# Designing a nanobody against archaeal ribosomal protein eS17

One acidic residue anchors this site: a glutamate on a helix of the target that is held by backbone hydrogen bonds from a whole stretch of the binder's second loop. The target is eS17, a protein of the small ribosomal subunit, here from an archaeon. The binder is a nanobody. Every structure and every outcome below was computed, not measured.

Target sequence: MGRVKPKYIKSLARRLLETYPDKFTDSFEENKKAVAQLADIPSKTVRNKVAGYITRLVKRLKTQEKTESAA

Starting nanobody: QVQLQESGGGLVQPGGSLRLSCAASGRTLIVFPMGWFRQAPGKGREFVASIGLFGISTDYTDSVKGRFTISRDNAKNTMYLQMNNLKPEDTATYYCARSTSLRPSRNEESYGHWGQGTQVTVSS

Here is the predicted structure of the unmutated complex.
Amino acid sequence: MGRVKPKYIKSLARRLLETYPDKFTDSFEENKKAVAQLADIPSKTVRNKVAGYITRLVKRLKTQEKTESAA
Amino acid sequence: QVQLQESGGGLVQPGGSLRLSCAASGRTLIVFPMGWFRQAPGKGREFVASIGLFGISTDYTDSVKGRFTISRDNAKNTMYLQMNNLKPEDTATYYCARSTSLRPSRNEESYGHWGQGTQVTVSS
């Protein structure tokens, strides 16, 4: 249960990933730094949640790409 | 394997409208950037519009700006091209395509999966 609405976190994450697709990876630590540099988000908790969701999105996309290549 | 199928083409009078759809078949998700291209007889295939992963970023060739709108519904695995105020020069076979990377592009070589095309004819 988040203290911030999940849709808010997801919306920020999708915007950042779509706007800067080459700035994000499947590494949470790298994505935390990228979120802090690319967005004006004062709350560390919100930044970490956004970075976490971006990390999940990138991992899901890499898994889908791998599945399509294996076909 | 990604399979794309366009629909919604047809014959329309100048000034009319059409809405093209591009659906992925099977279990394949279209979660990558997508594009619309078109090819008129005797001409090369040209970029029309592109859309980012979630539909936030869009791009259009100059000749269609203000008349065409690209959109996507990822839940339905479908991309759309709303074409308004159609002109005879819009007559072409329209192709949808999916990018091989997460960055949208105007370059057809950046797209690895293509539909079979749908004909749009604007008769004067």

Numbering runs sequentially along each chain. The glutamate is the target's E18. In the starting model, binder residues 53 to 57 in the second loop all bonded to it through their backbones, while F54 and I56 also packed against it. Nearby stood the target's R14, R15 and L17. Across the site, the first loop lay near L61, Q64 and E65, and the third loop reached E68 through R98 and D22 through R103.

## Around L61 and Q64

The first variant combined V to G at position 31, I to T at position 56 and L to Y at position 102. V31 and L102 had both packed on the target's L61, and I56 on R15 and E18. Should all three be made, recognition of the target was predicted to deteriorate, so the starting design stood. The model settled on no reliable placement, so the new contacts are unknown. Loss of greasy surface at 31 and 56 may have contributed, but the three effects cannot be separated.

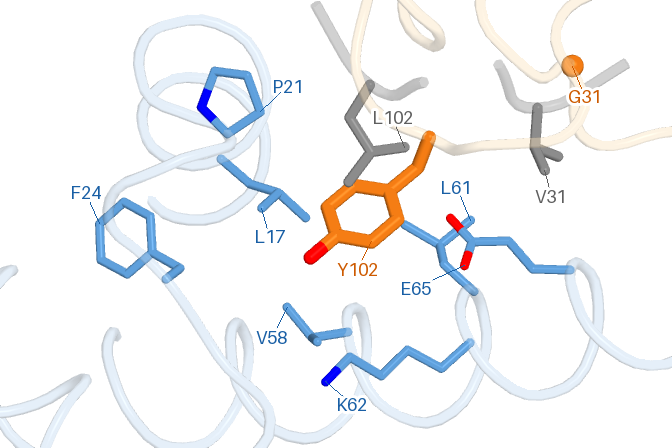
V to G at position 31 and L to Y at position 102, near target residues L17, P21, L61 and E65 (old side chains gray, new ones orange, target blue). Throughout, dashed lines are the polar contacts of just the one model drawn; a bond that most other predictions lack is treated as absent in the text.

The next variant joined I to N at position 56, R to S at position 98 and L to F at position 102. R98 had formed a salt bridge with the target's E68; the other two had made the contacts just described. Checked in silico, the trio looked like a severe downgrade and was dropped. Again no dependable placement emerged. Serine cannot replace arginine's charge, a plausible part of the loss, though the grouping hides each share.

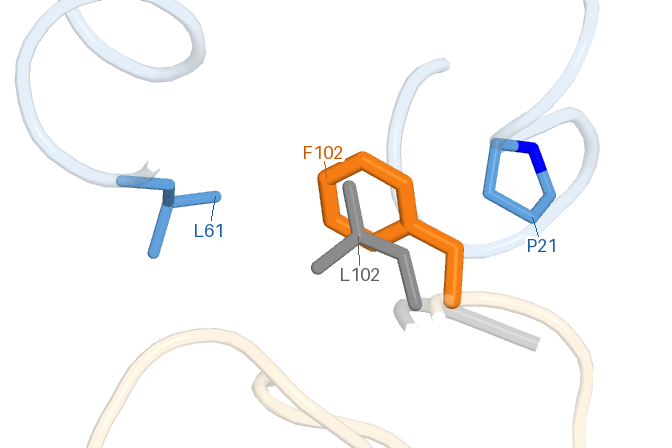
L to F at position 102, laid onto the earlier design's pose, beside target residues P21 and L61.

I to S at position 30 came alone. This first-loop isoleucine had no steady contact with the target. Per the model, the substitution probably boosted affinity, and it was carried forward. S30 came only loosely near Q64, while L53 gained packing on E18 and R103 lost its packing on P21. A small polar side chain may suit the surroundings of a glutamine better than a greasy one, but these contacts explain the gain only in part.

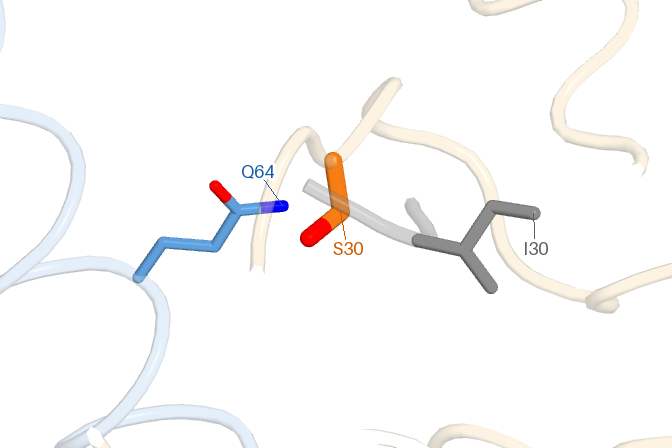
I to S at position 30, with target residue Q64.

## The acidic edge and the second loop

R to H at position 98 altered the third-loop arginine, which in the best design so far bridged both E65 and E68. Following the substitution, the binder was predicted to bind the target far less tightly, and R98 was kept. No trustworthy pose was found for H98. Histidine is shorter and mostly uncharged at neutral pH, so it probably answers two acids poorly.

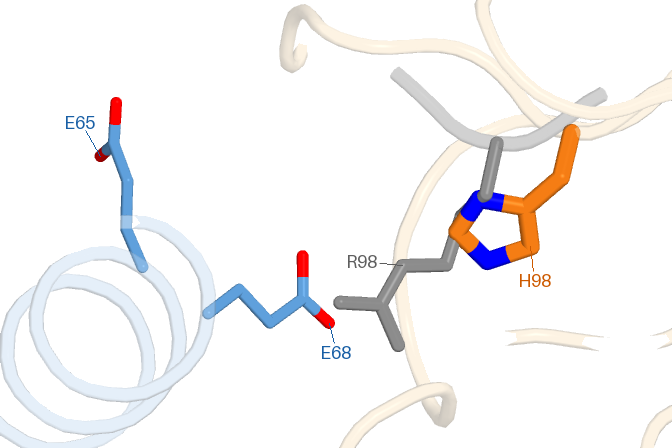
R to H at position 98, facing target residues E65 and E68.

F to D at position 54 changed the second-loop residue that packed on R14, E18 and L57 and bonded to E18 through its backbone. The substitution made predicted binding much weaker, and it was not adopted. The pose was too uncertain to read contacts from. Aspartate lacks the large hydrophobic surface that F54 had laid on the target, which likely mattered.

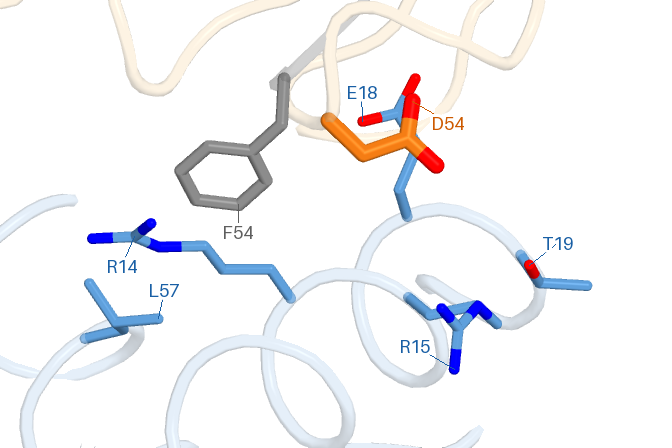
F to D at position 54, laid onto the earlier design's pose, with target residues R14, E18 and L57.

L to I at position 53 touched the neighbouring residue, which packed on L17 and E18 and gave a backbone bond to E18. On the matter of this substitution, predicted binding suffered badly, and L53 stayed. I53 still packed on L17 and kept the backbone bond, but lost its packing on E18. Elsewhere F32 left L61, Q1 left A71 and R98 lost its bridge to E65. The change in side-chain shape was small, and why it should disturb so much is not clear from the contacts.

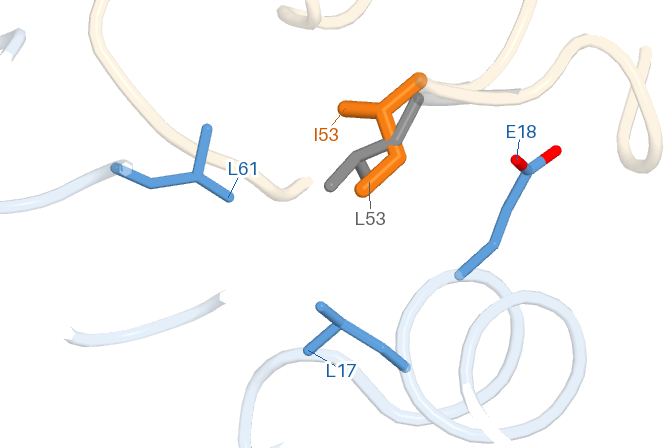
L to I at position 53, with target residues L17, E18 and L61.

## From L61 to D22

L to F at position 102 tested the third-loop leucine on L61 by itself. Should it be made, recognition of the target was predicted to deteriorate greatly; L102 remained. F102 still packed on L61, and S30 gained packing on Q64, but R98 lost its bridge to E65 and T100 its packing there. The larger ring may have been hard to fit without shifting its neighbours.

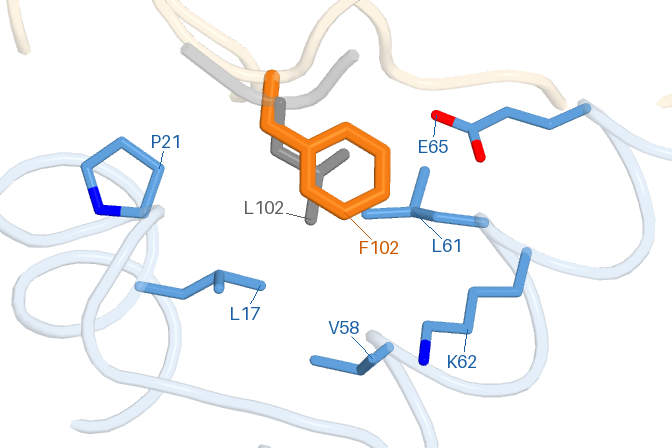
L to F at position 102, with target residues P21, L61 and E65.

V to I at position 31 enlarged the first-loop valine that also packed on L61. Checked in silico, it looked like a binder downgrade, and the best design so far was unchanged. I31 held the L61 contact, yet R98 and T100 again lost contact with E65, and Q1 left A71. Even modest extra bulk seems unwelcome here.

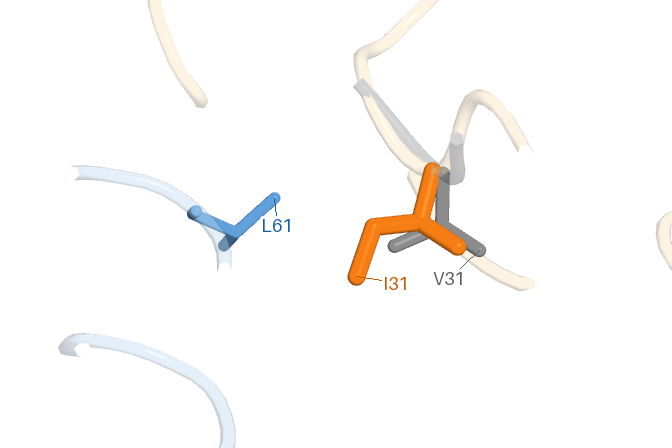
V to I at position 31, with target residue L61.

R to P at position 103 replaced the third-loop arginine paired with the target's D22. Per the model, it probably lowered affinity by a wide margin, and R103 was retained. P103 packed on P21, as L102 now did too, but the salt bridge was gone, along with E18 contacts from L53 and G55. Proline carries no charge to satisfy the aspartate, the likeliest reason.

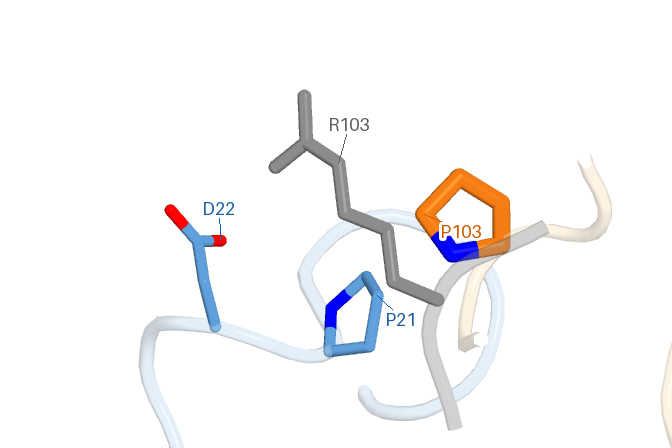
R to P at position 103, with target residues P21 and D22.

F to K at position 32 changed a first-loop aromatic that packed on L61 and E65. Following it, the binder was predicted to bind the target more tightly, and K32 became part of the best design so far. The lysine formed a salt bridge with E65. S30 gained packing on Q64 and hydrogen bonding to E68, and T28 met T67, while V31 lost L61 and L53 lost L17. Opposite charge beside an exposed glutamate probably outweighed the lost greasy contact.

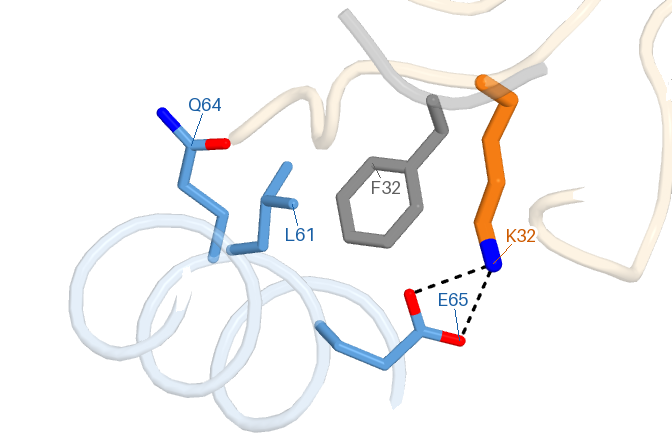
F to K at position 32, with target residues L61, Q64 and E65.

## The second loop and the helix end

I to L at position 56 exchanged one aliphatic residue for another where I56 packed on R14, R15 and E18 and bonded to E18 through its backbone. The substitution made predicted binding no different, and I56 stayed for the moment. L56 reproduced every one of those contacts, though L53 lost its backbone bond to E18. The two side chains are equal in size and similarly greasy, which fits the result.

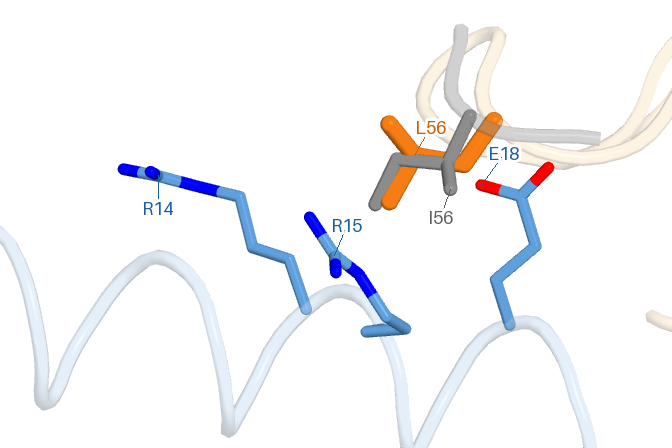
I to L at position 56, with target residues R14, R15 and E18.

S to Y at position 30 revisited the serine, which now packed on Q64 and hydrogen-bonded to E68 through both backbone and side chain. On the matter of this substitution, predicted binding suffered, and S30 was kept. Y30 packed on L61 and Q64 but lost both bonds to E68, and T28 lost T67. The bulky ring apparently could not make up for that polar contact.

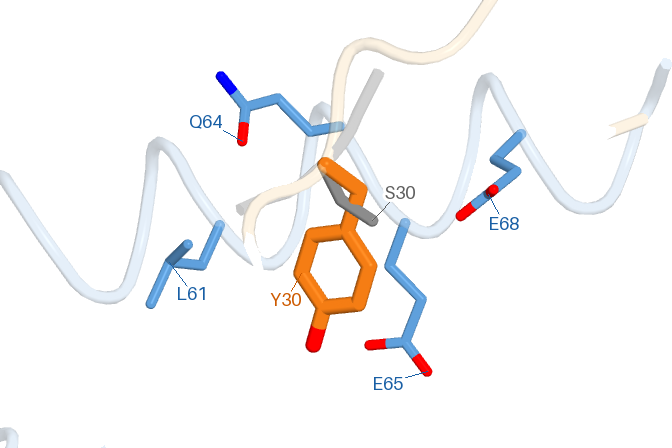
S to Y at position 30, with target residues L61, Q64 and E68.

L to W at position 53 put a large aromatic where L53 offered only its backbone bond to E18. Should it be made, recognition of the target was predicted to deteriorate sharply, and the tryptophan was rejected. W53 packed on L17 and L61, and L102 regained L61, but the bond to E18 disappeared and F54 left L17. The added bulk probably displaced more than it contributed.

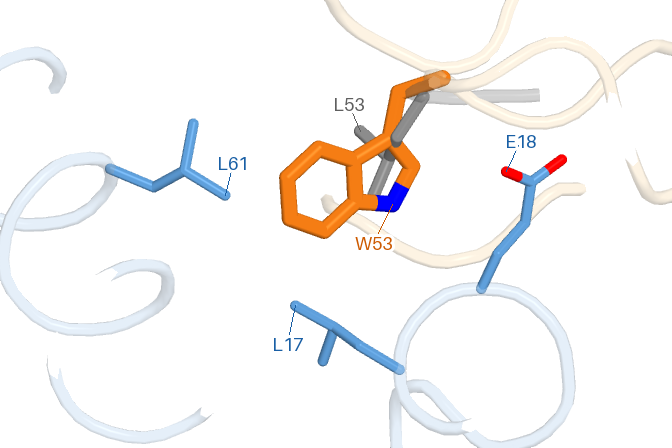
L to W at position 53, with target residues L17, E18 and L61.

T to Y at position 28 enlarged the first-loop threonine resting on T67. Checked in silico, it looked like a wash, and T28 was retained. Y28 touched T67, E68 and A71, so its extra surface brought no predicted benefit. This edge may be too exposed for added contact to count for much.

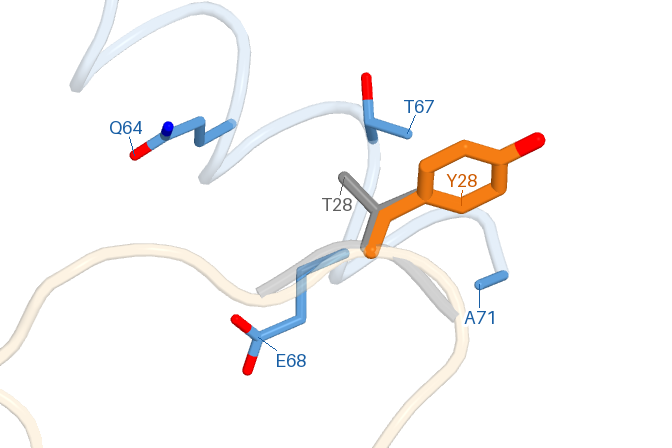
T to Y at position 28, with target residues T67, E68 and A71.

F to M at position 54 tried a flexible, greasy side chain in place of the ring that packed on R14, L17 and E18. Per the model, it probably lowered affinity severely, and F54 stayed. M54 held R14, E18 and its backbone bond, but lost L17, and L53 lost its own bond to E18. Hydrophobic character alone seems insufficient; the broad, rigid ring appears to matter.

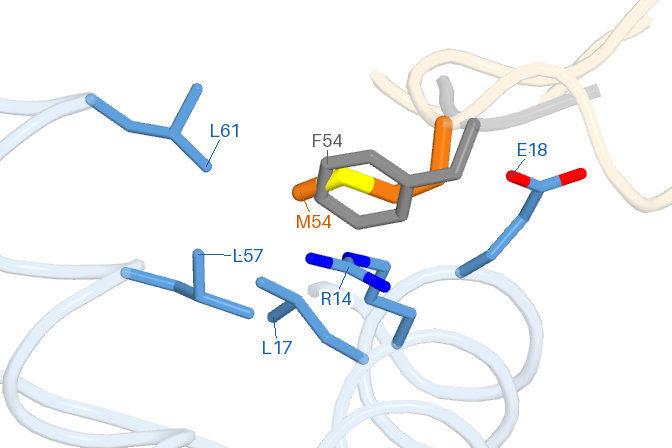
F to M at position 54, with target residues R14, L17 and E18.

The next variant combined L to V at position 29, L to I at position 53 and I to L at position 56. L29 had only brushed Q64 and E68, L53 had given its backbone bond to E18, and I56 had made the contacts listed earlier. Following all three, the binder was predicted to bind the target more tightly, and they were carried forward together. I53 packed on E18 without its backbone bond, L56 matched I56, and S30 and K32 both gained packing on E65. Position 56 alone had been neutral, so the gain probably needed 29, 53 or the combination; which one is unresolved.

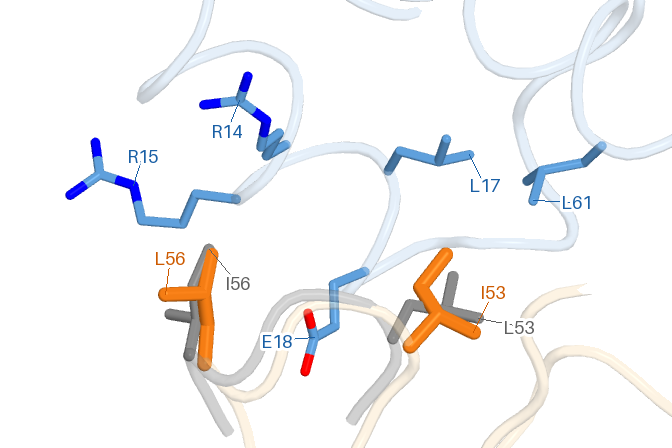
L to I at position 53 and I to L at position 56, with target residues R14, R15, L17 and E18.

## The third loop away from the target

N to D at position 107 altered a residue with no steady target contact. The substitution made predicted binding no different, and N107 stayed. D107 also touched nothing, although S30 and K32 lost their packing on E65. An added charge this far from the target probably has little to act on.

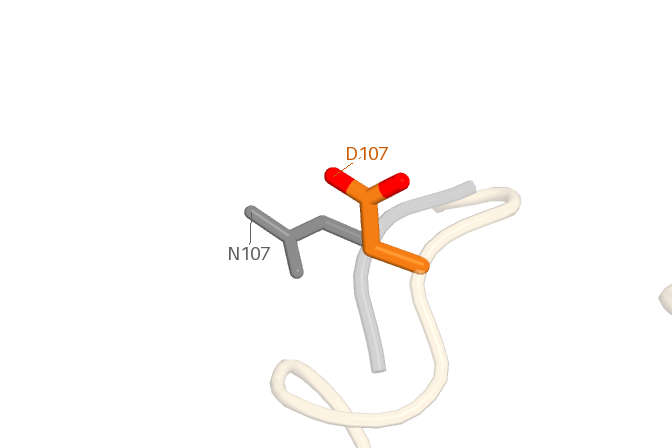
N to D at position 107, with no target residue close enough to draw.

P to R at position 104 changed another third-loop residue without target contact. On the matter of this substitution, predicted binding was unaffected, and P104 was kept. R104 found no partner either, so its charge presumably went unused.

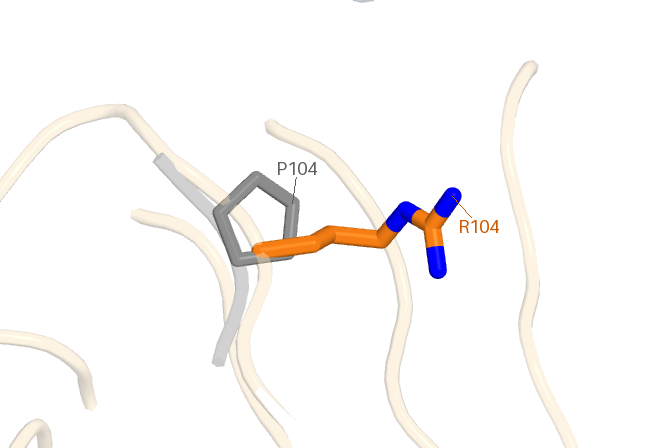
P to R at position 104, with no target residue close enough to draw.

## The overall best design

The best design overall carried S30, K32, V29, I53 and L56, and was predicted to bind far better than the starting nanobody.

Final nanobody: QVQLQESGGGLVQPGGSLRLSCAASGRTVSVKPMGWFRQAPGKGREFVASIGIFGLSTDYTDSVKGRFTISRDNAKNTMYLQMNNLKPEDTATYYCARSTSLRPSRNEESYGHWGQGTQVTVSS

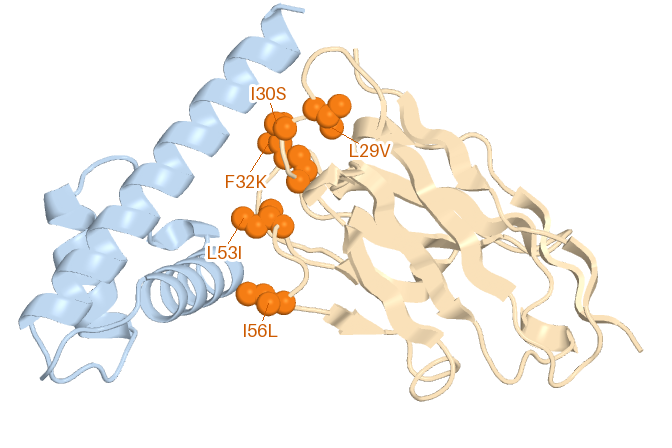
The whole final complex, target pale blue and binder pale orange, with the side chains that differ from the start shown as orange spheres.

## What this target wants from a binder

The predictions favor a second loop that keeps its backbone against the target's E18, with a phenylalanine at 54 covering R14, L17 and L57; neither an acid nor methionine replaced it. Position 56 accepts isoleucine or leucine equally, while threonine and asparagine appeared there only in losing groups. Position 53 depends on context: isoleucine hurt alone in an earlier design but belonged to a winning group later, and tryptophan was poor.

The acidic residues call for positive charge: R98 for E68, K32 for E65 and R103 for D22. Position 30 favors small, polar serine over isoleucine or tyrosine. Leucine at 102 and valine at 31 are best not enlarged. Positions 28, 104 and 107 tolerated the changes tried, so they offer little leverage. What to avoid is losing charge opposite the acids, or forcing bulk into the loops around L61.